The target was ArlR, a DNA-binding response regulator from Bacillales.

Target sequence: GSKDIIDVNGITIDKNAFKVTVNGAEIELTKTEYDLLYLLAENKNHVMQREQILNHVWGYNSEVETNVVDVYIRYLRNKLKPYDRDKMIETVRGVGYVIR

Starting antibody Fv, numbered sequentially along each chain: VH: QVQLVQSGAEVRKPGASVTVSCKTSGYTLTDNFLVWVRQAPGQGLEWMGVINIDEDEAYFAQKFKGRVTLTRDTSTSTVFMELSSLRSDDTAIYYCARLYKIDTDDENVYVMGFWGQGTLVTVSS VL: DIVMTQSPLSLPVTPGEAASISCRSSQSHLEDLLPDYLDWYLQKPGQSPQLLIYLLSNRFTGVPHRFSGSGSGTEFTLKISRVEAEDVGVYYCMQDLDGLTFGQGTKVEIK

Predicted starting complex, target first:
């Protein structure tokens, strides 16, 4: 159904296949990178705090490592860059990240 | 020409509360975020929190959770920072700063590009 | 807890001389993975802070080209190629990892 597919800025996320594509080309993401992209895409235009991202992607037991969010954003941007989609993830100083 | 104008100096006794206002003017193409930073006499800069004015959501540095409230009045384009249960070590200059969105070749980022003039809050008995 | 350590804390310079300010982040276990979320600010005497450099090396609008930023991992440097009298003040690095953390400041003054 339509809930199984998310399309954000030309990126297609297929929840059933656990698959992310751009113009038919699959982007190979780790599970953590997929979960991060999915969270931001699902909340398009809503700025997500680092702590919110950490809790949703890594779980509530990660109290001292919110900067892991910043590392995985870098990994995700690097994998999106060949498809000119890295800039859709924007950084908000003191808060976190948003997909536009 | 974004401008941030803060309210005047305040004197308070320990245990009281203080409110500092920050009025914004000018047009911006970015989300409306206002950051609060303070500077005790002879000391460096200390982040207190940030408010997303458009969504009326506030985020606080851990040190200030429970003592700082950030609110806004969209009709006057003004943000209010209230610090409660004041102590003498809360004496400081309090600054507001507005985030400015910059589109670079590598990424889009919001930075503290515009600052208010500062408000001295003195806490003494 | 993230600590940003600046050196030197006091930097007297002769006008026209180059100046260099160092900033180190306490996050050594993530140093190869850290993004370039480092900004530099100048606070001139009696003034509010002003942004100089964002994202490690990008000059903010109106900042003279004599200011440049560099670094990687946990070590960052602000350079002023030729110090002018208007450059006096306190320089702060700031890293946005789990909130905003400022260094303790480096006071630049004309000797």
């Amino acid at each position: 159904g339509s809930k199984d597919i998310i399309d954000v800025n030309g990126i297609t996320i297929d929840k059933n296949a656990f698959k992310v594509t751009v113009n038919g080309a699959e982007i190979e993401l780790t599970k953590t990178e997929y979960d991060l992209l999915y969270l931001l895409a699902e909340n398009k235009n809503h700025v997500m705090q680092r702590e919110q991202i950490l809790n949703h992607v890594w779980g509530y037991n990660s109290e001292v490592e919110t900067n892991v969010v910043d590392v995985y954003i870098r990994y995700l941007r690097n994998k999106l860059k060949p498809y000119d989609r890295d800039k859709m993830i924007e950084t908000v100083r003191g808060v976190g990240y948003v997909i536009r | 020409q974004v401008q941030l104008v803060q309210s005047g100096a305040e004197v308070r006794k320990p245990g009281a509360s203080v409110t500092v206002s920050c009025k914004t003017s000018g047009y911006t193409l970015t989300d409306n975020f206002l950051v609060w930073v303070r500077q005790a006499p002879g000391q460096g800069l200390e982040w207190m929190g940030v408010i997303n004015i458009d969504e009326d959501e506030a985020y606080f540095a851990q040190k200030f959770k429970g003592r700082v409230t950030l609110t806004r009045d969209t009709s006057t384009s003004t943000v209010f920072m209230e610090l409660s249960s004041l102590r003498s070590d809360d004496t400081a200059i309090y600054y507001c700063a507005r985030l400015y969105k910059i589109d670079t070749d590598d990424e889009n980022v919001y930075v503290m590009g515009f600052w208010g003039q500062g408000t001295l809050v003195t806490v003494s008995s | 807890d993230i600590v940003m350590t600046q050196s030197p804390l006091s930097l007297p310079v002769t006008p026209g001389e180059a100046a260099s300010i160092s900033c180190r982040s306490s996050q050594s276990h993530l140093e190869d993975l850290l993004p370039d979320y480092l900004d530099w600010y100048l606070q001139k005497p009696g003034q509010s802070p002003q942004l100089l450099i964002y994202l490690l090396s990008n000059r903010f609008t109106g900042v003279p080209h004599r200011f440049s930023g560099s670094g990687s991992g946990t070590e960052f440097t602000l350079k002023i190629s030729r110090v002018e009298a208007e450059d006096v003040g306190v320089y702060y690095c700031m890293q946005d990892l789990d909130g905003l953390t400022f260094g303790q400041g480096t006071k630049v003054e004309i000797k």

Every structure and effect reported here came from computer prediction, with nothing measured.

The first mutant combined E to N at heavy position 55 with D to Q at light position 96, and it appeared to compromise predicted binding badly. Light D96 had formed a salt bridge with target R50, which neutral glutamine cannot do, while heavy E55 had only grazed the target. No reliable pose emerged, leaving the cause uncertain and the starting design as the reference.

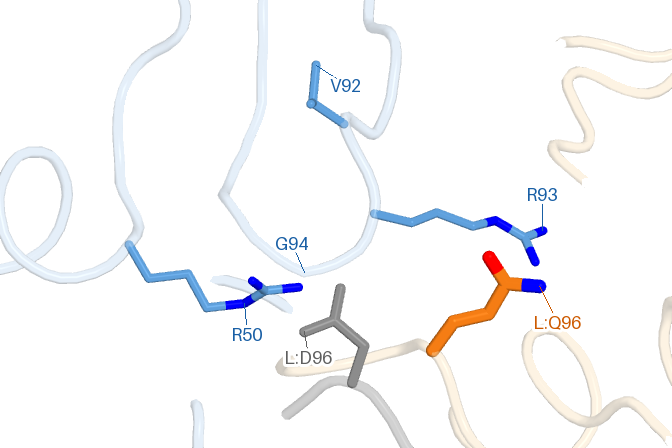
D to Q at light position 96 near target R50 and R93, with the old side chain gray, the new one orange and the target's residues blue. These views use one predicted model apiece and draw its polar contacts as dashes; only those that persist from model to model count as bonds in the text.

Predicted binding after D to Y at heavy position 31, L to R at light 33 and L to T at light 97 was about the same. Heavy Y31 replaced a salt bridge to target R100 with packing, light R33 shifted from target V71 to D70, and light T97 made only faint contact. The edits were not kept.

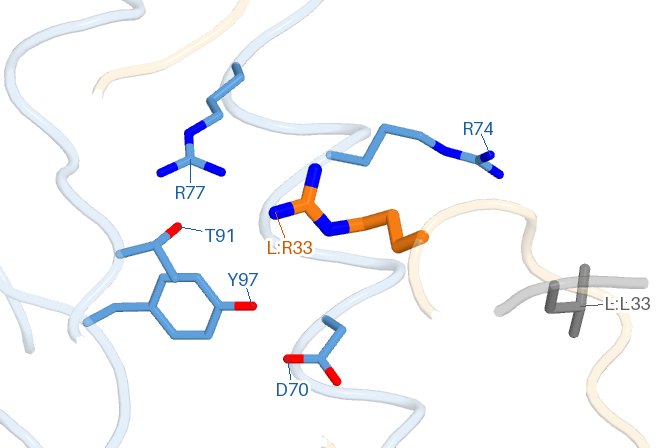
L to R at light position 33 near target D70 and R74, with the old binder overlaid on the new pose.

The computed verdict on T to V at heavy position 104 with L to V at light 33 was essentially unchanged binding. Heavy 104 lost its backbone hydrogen bond to target K87, while light V33 left target V71 for R74. Loss and gain may have cancelled, and the reference stood.

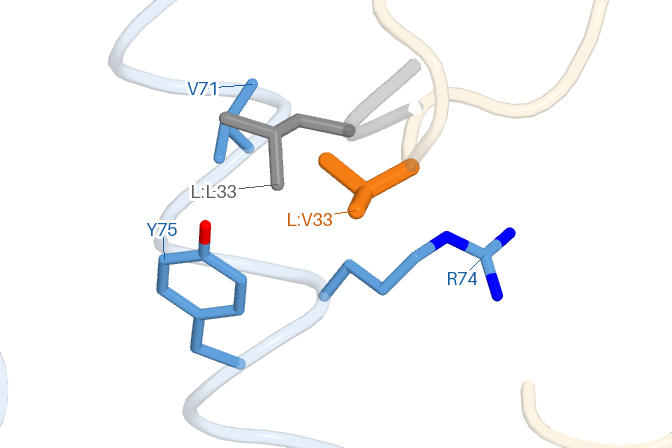
L to V at light position 33, with target V71, R74 and Y75.

For the heavy-chain mutant with F to Y at position 33, Y to Q at 110 and V to F at 111, modelled binding strength shrank. Heavy Y110 had rested against target E90 and V92, hydrogen bonding to E90 and R100, and glutamine gave those contacts up. Heavy Y33 reached target R100 but left V47 and V95, and heavy F111 found no steady partner. Reduced aromatic packing plausibly explained the setback, and the mutant was dropped.

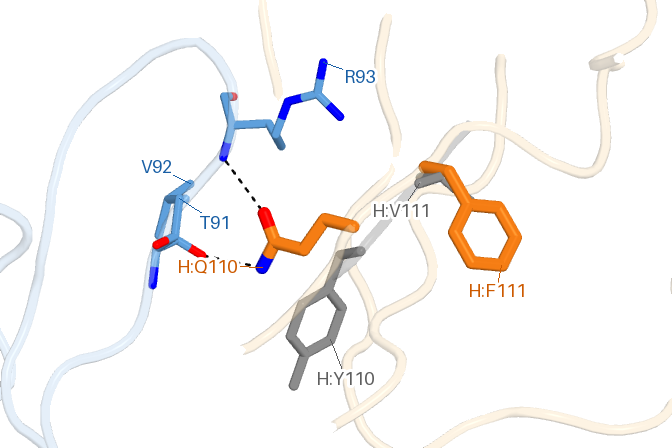
Y to Q at heavy position 110 and V to F at 111 beside target T91, V92 and R93, with the old binder overlaid on the new pose.

Next came E to K at heavy position 57 and H to F at light 29. The predicted hold on the target was looser, so neither stayed. These positions had made little or no contact before or after. Heavy Y110 lost touch with target V92 and R100, but the contacts did not show why.

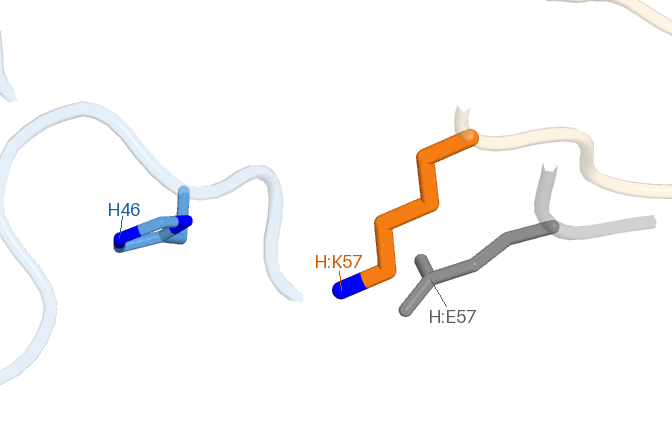
E to K at heavy position 57, near target H46.

In the prediction, D to F at heavy position 31 with D to W at light 96 appeared neutral. Both traded salt bridges for packing, heavy F31 against target E90 and R100, and light W96 against target T91 and R93. Broad rings may have compensated for the lost charges. The reference was unchanged.

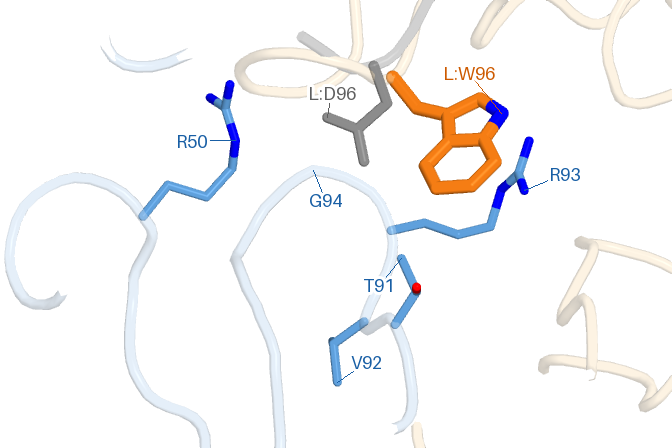
D to W at light position 96, with target R50, T91 and R93.

Expected binding after N to I at heavy position 108 and Y to L at light 37 was much stronger. Heavy I108 gave up asparagine's side-chain hydrogen bonds but still packed against target K87 and E90 and kept the backbone pairing with T91. Isoleucine favors an extended backbone and can lie along the carbon stems of charged residues, which may have suited this strand. Light L37 shed tyrosine's contacts with target D70, T91 and Y97, perhaps making room, as heavy E107 gained a hydrogen bond to target T91 and heavy V109 reached R93. The pair shared the credit and became the reference.

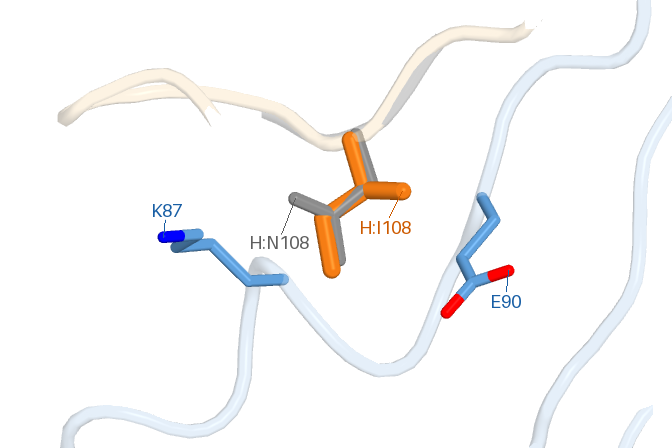
N to I at heavy position 108, beside target K87 and E90.

The modelled verdict on D to L at heavy position 106, E to Q at heavy 107 and L to V at light 100 was improved binding. Salt bridges to target K81 and R77 disappeared, yet heavy Q107 still packed against R77 and hydrogen bonded to T91. Shape and polarity may have mattered more there than charge. Light V100 stayed against target G94, and all three edits went forward.

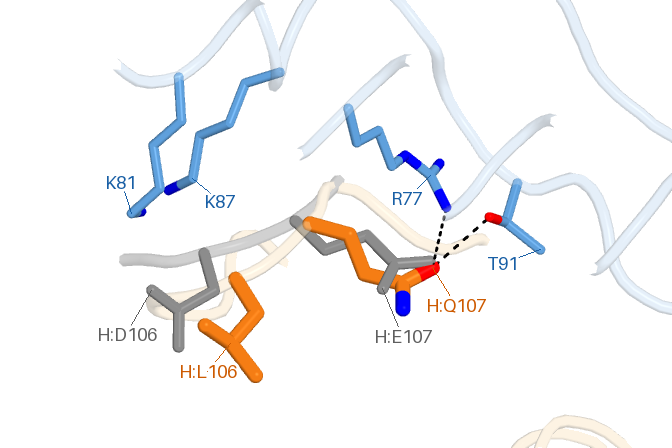
E to Q at heavy position 107 and D to L at 106, with target R77, K81, K87 and T91.

For the mutant with D to S at heavy position 105 and L to D at heavy 106, predicted binding strength grew. Both positions only brushed the target near K87, before and after, so their contacts did not explain the gain. This became the reference, with aspartate restored at heavy 106, casting doubt on leucine's part in the previous improvement.

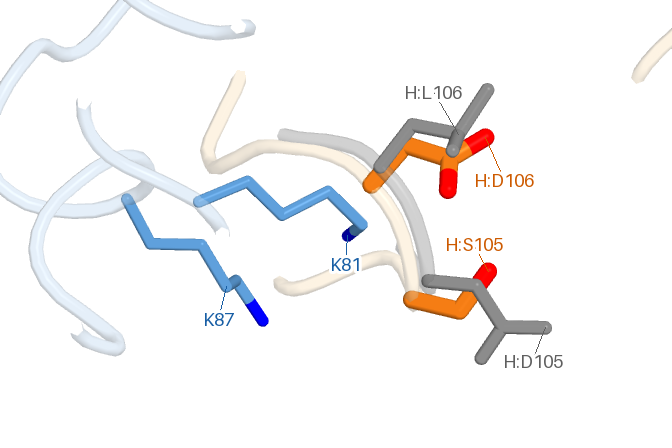
L to D at heavy position 106 and D to S at 105, near target K81 and K87.

Then came V to A at heavy position 50 and D to K at light 39. The computed hold was far looser, with no trustworthy pose, and both were discarded. Light D39 had paired with target R93, so lysine probably introduced repulsion. Alanine also offered less surface where heavy V50 had met target V95.

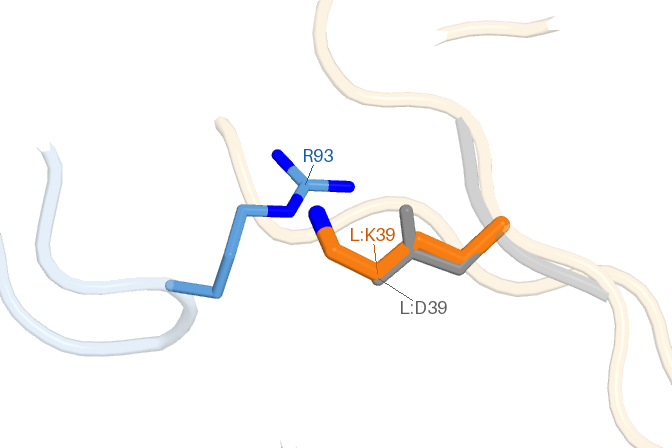
D to K at light position 39 near target R93, with the mutant overlaid on the earlier design's pose.

As modelled, D to N at heavy position 31, V to I at heavy 109 and V to L at light 100 appeared neutral. Heavy 31 no longer had a steady contact to lose. Heavy I109 still lay against target T91 and R93, and light L100 against target G94. The reference held.

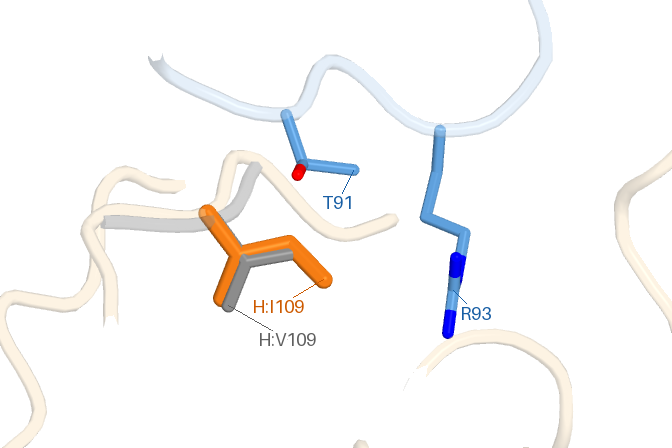
V to I at heavy position 109, beside target T91 and R93.

Predicted binding after Y to F at heavy position 110 and D to G at light 32 was much weaker, and the mutant was set aside. Phenylalanine preserved the packing and backbone pairing but lacked the hydroxyl that had bonded to target E90. That suggested a role for the hydroxyl, although glycine at light 32, a position without steady target contact, could also have loosened its loop.

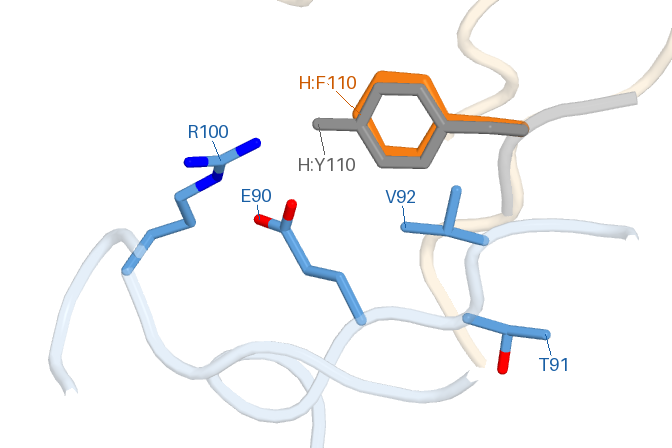
Y to F at heavy position 110, with target E90, V92 and R100.

The computed verdict on three heavy-chain edits, Y to L at position 59, I to N at 108 and V to W at 109, was sharply reduced binding. Heavy L59 still touched target Q49, but heavy W109 lost target R93, and heavy N108 and Y110 lost their backbone pairing with the target. Asparagine had supported that pairing in the starting design, so the bulky tryptophan may have helped disrupt it. None was kept.

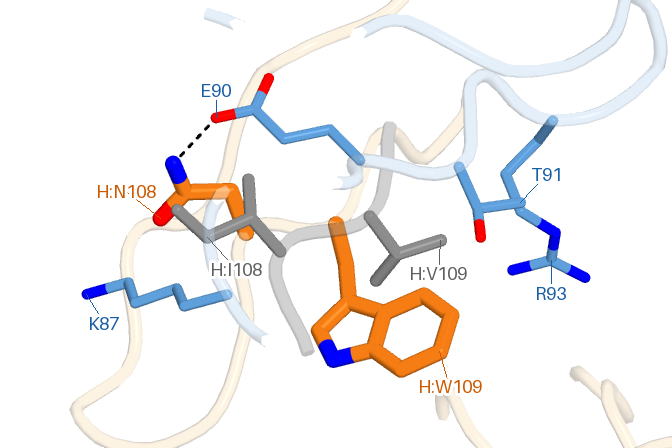
I to N at heavy position 108 and V to W at 109, with target E90, T91 and R93.

For the mutant with Y to H at heavy position 59, Q to M at heavy 107 and D to S at light 96, expected binding strength shrank greatly. Heavy H59 added a hydrogen bond to target Q49, but heavy M107 lost the one to T91. Light S96 surrendered salt bridges to target R50 and R93, with little bulk to offer instead. Either loss could have mattered, and the reference remained.

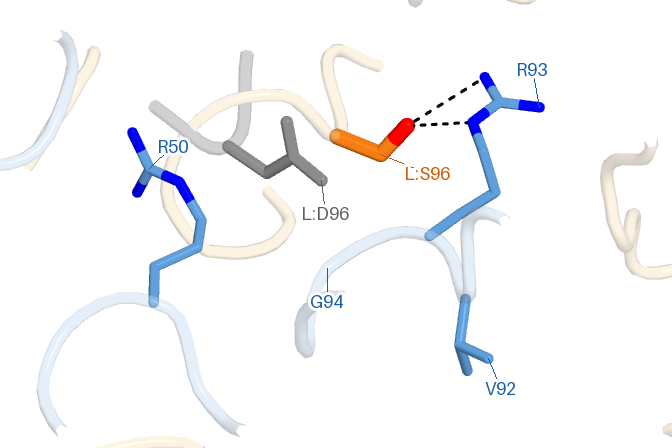
D to S at light position 96, with target R50, R93 and G94.

V to I at heavy position 109 and V to L at light 100 were then tried by themselves. The predicted hold was neither appreciably tighter nor looser. Both again kept their packing partners, suggesting room for an extra carbon but no reward for it, and neither was adopted.

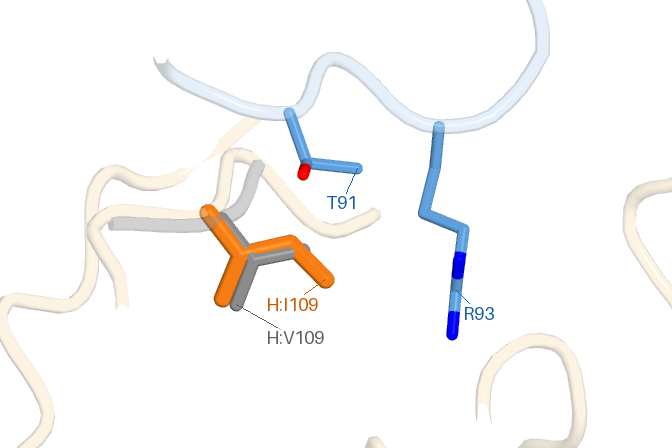
V to I at heavy position 109, next to target T91 and R93.

In the calculation, I to F at heavy position 108 with D to N at light 96 appeared to compromise binding severely. Heavy F108 retained its packing and backbone pairing. Light N96 kept hydrogen bonds to target R50 and G94 but lost the salt bridges, making the missing charge the likelier cause. The pair was rejected.

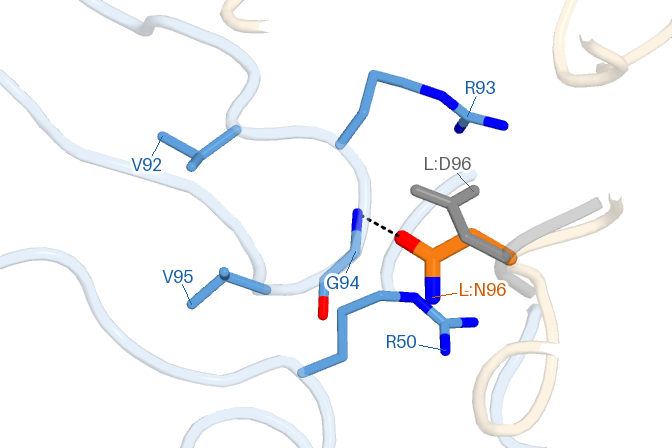
D to N at light position 96, with target R50, R93 and G94.

Modelled binding after V to I at heavy position 109 and L to I at light 33 was about the same. Heavy I109 packed as valine had, and light I33 spread from target V71 to D70 and R74. The wider contact brought no clear benefit, so the reference stayed.

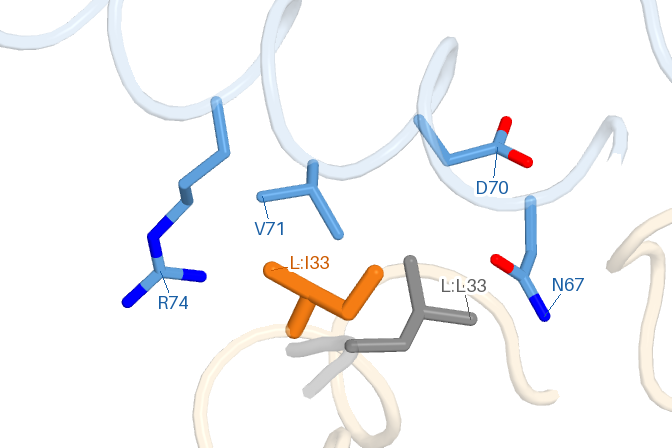
L to I at light position 33, with target D70, V71 and R74.

The best design was therefore the ninth mutant, predicted to bind far better than the start. It carried D to S at heavy position 105, E to Q at heavy 107, N to I at heavy 108, Y to L at light 37 and L to V at light 100.

Final sequence: VH: QVQLVQSGAEVRKPGASVTVSCKTSGYTLTDNFLVWVRQAPGQGLEWMGVINIDEDEAYFAQKFKGRVTLTRDTSTSTVFMELSSLRSDDTAIYYCARLYKIDTSDQIVYVMGFWGQGTLVTVSS VL: DIVMTQSPLSLPVTPGEAASISCRSSQSHLEDLLPDLLDWYLQKPGQSPQLLIYLLSNRFTGVPHRFSGSGSGTEFTLKISRVEAEDVGVYYCMQDLDGVTFGQGTKVEIK

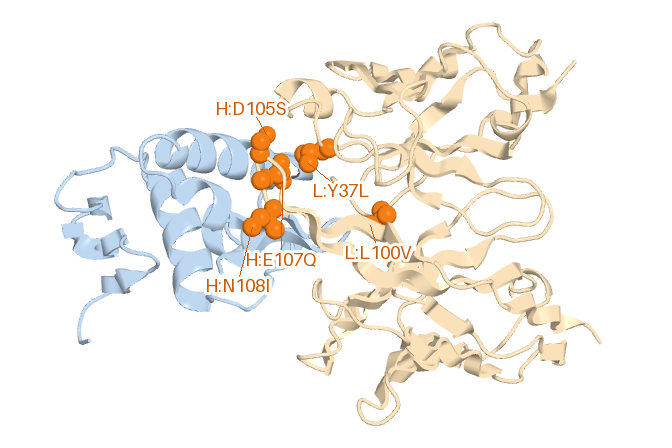
The whole final complex, with the target pale blue, the binder pale orange and side chains that differ from the start as orange spheres.

Overall, the predictions favored a heavy-chain loop paired backbone to backbone with target E90 through R93. That meant isoleucine at heavy 108, valine or isoleucine at 109, and tyrosine at 110, supplying both a ring and a hydroxyl. Glutamine at heavy 107 and leucine at light 37 accompanied gains, though no edit was tested alone.

They also favored aspartates at light 39 and 96 facing target R93 and R50, heavy F33 and V50 against target V95, and a modest aliphatic residue at light 100 over target G94. Heavy 31 and light 33 seemed tolerant. The choices to avoid, by prediction, were a positive charge at light 39, tryptophan at heavy 109, losing the tyrosine at heavy 110, and neutral polar residues at light 96, where only tryptophan had replaced aspartate without a clear drop.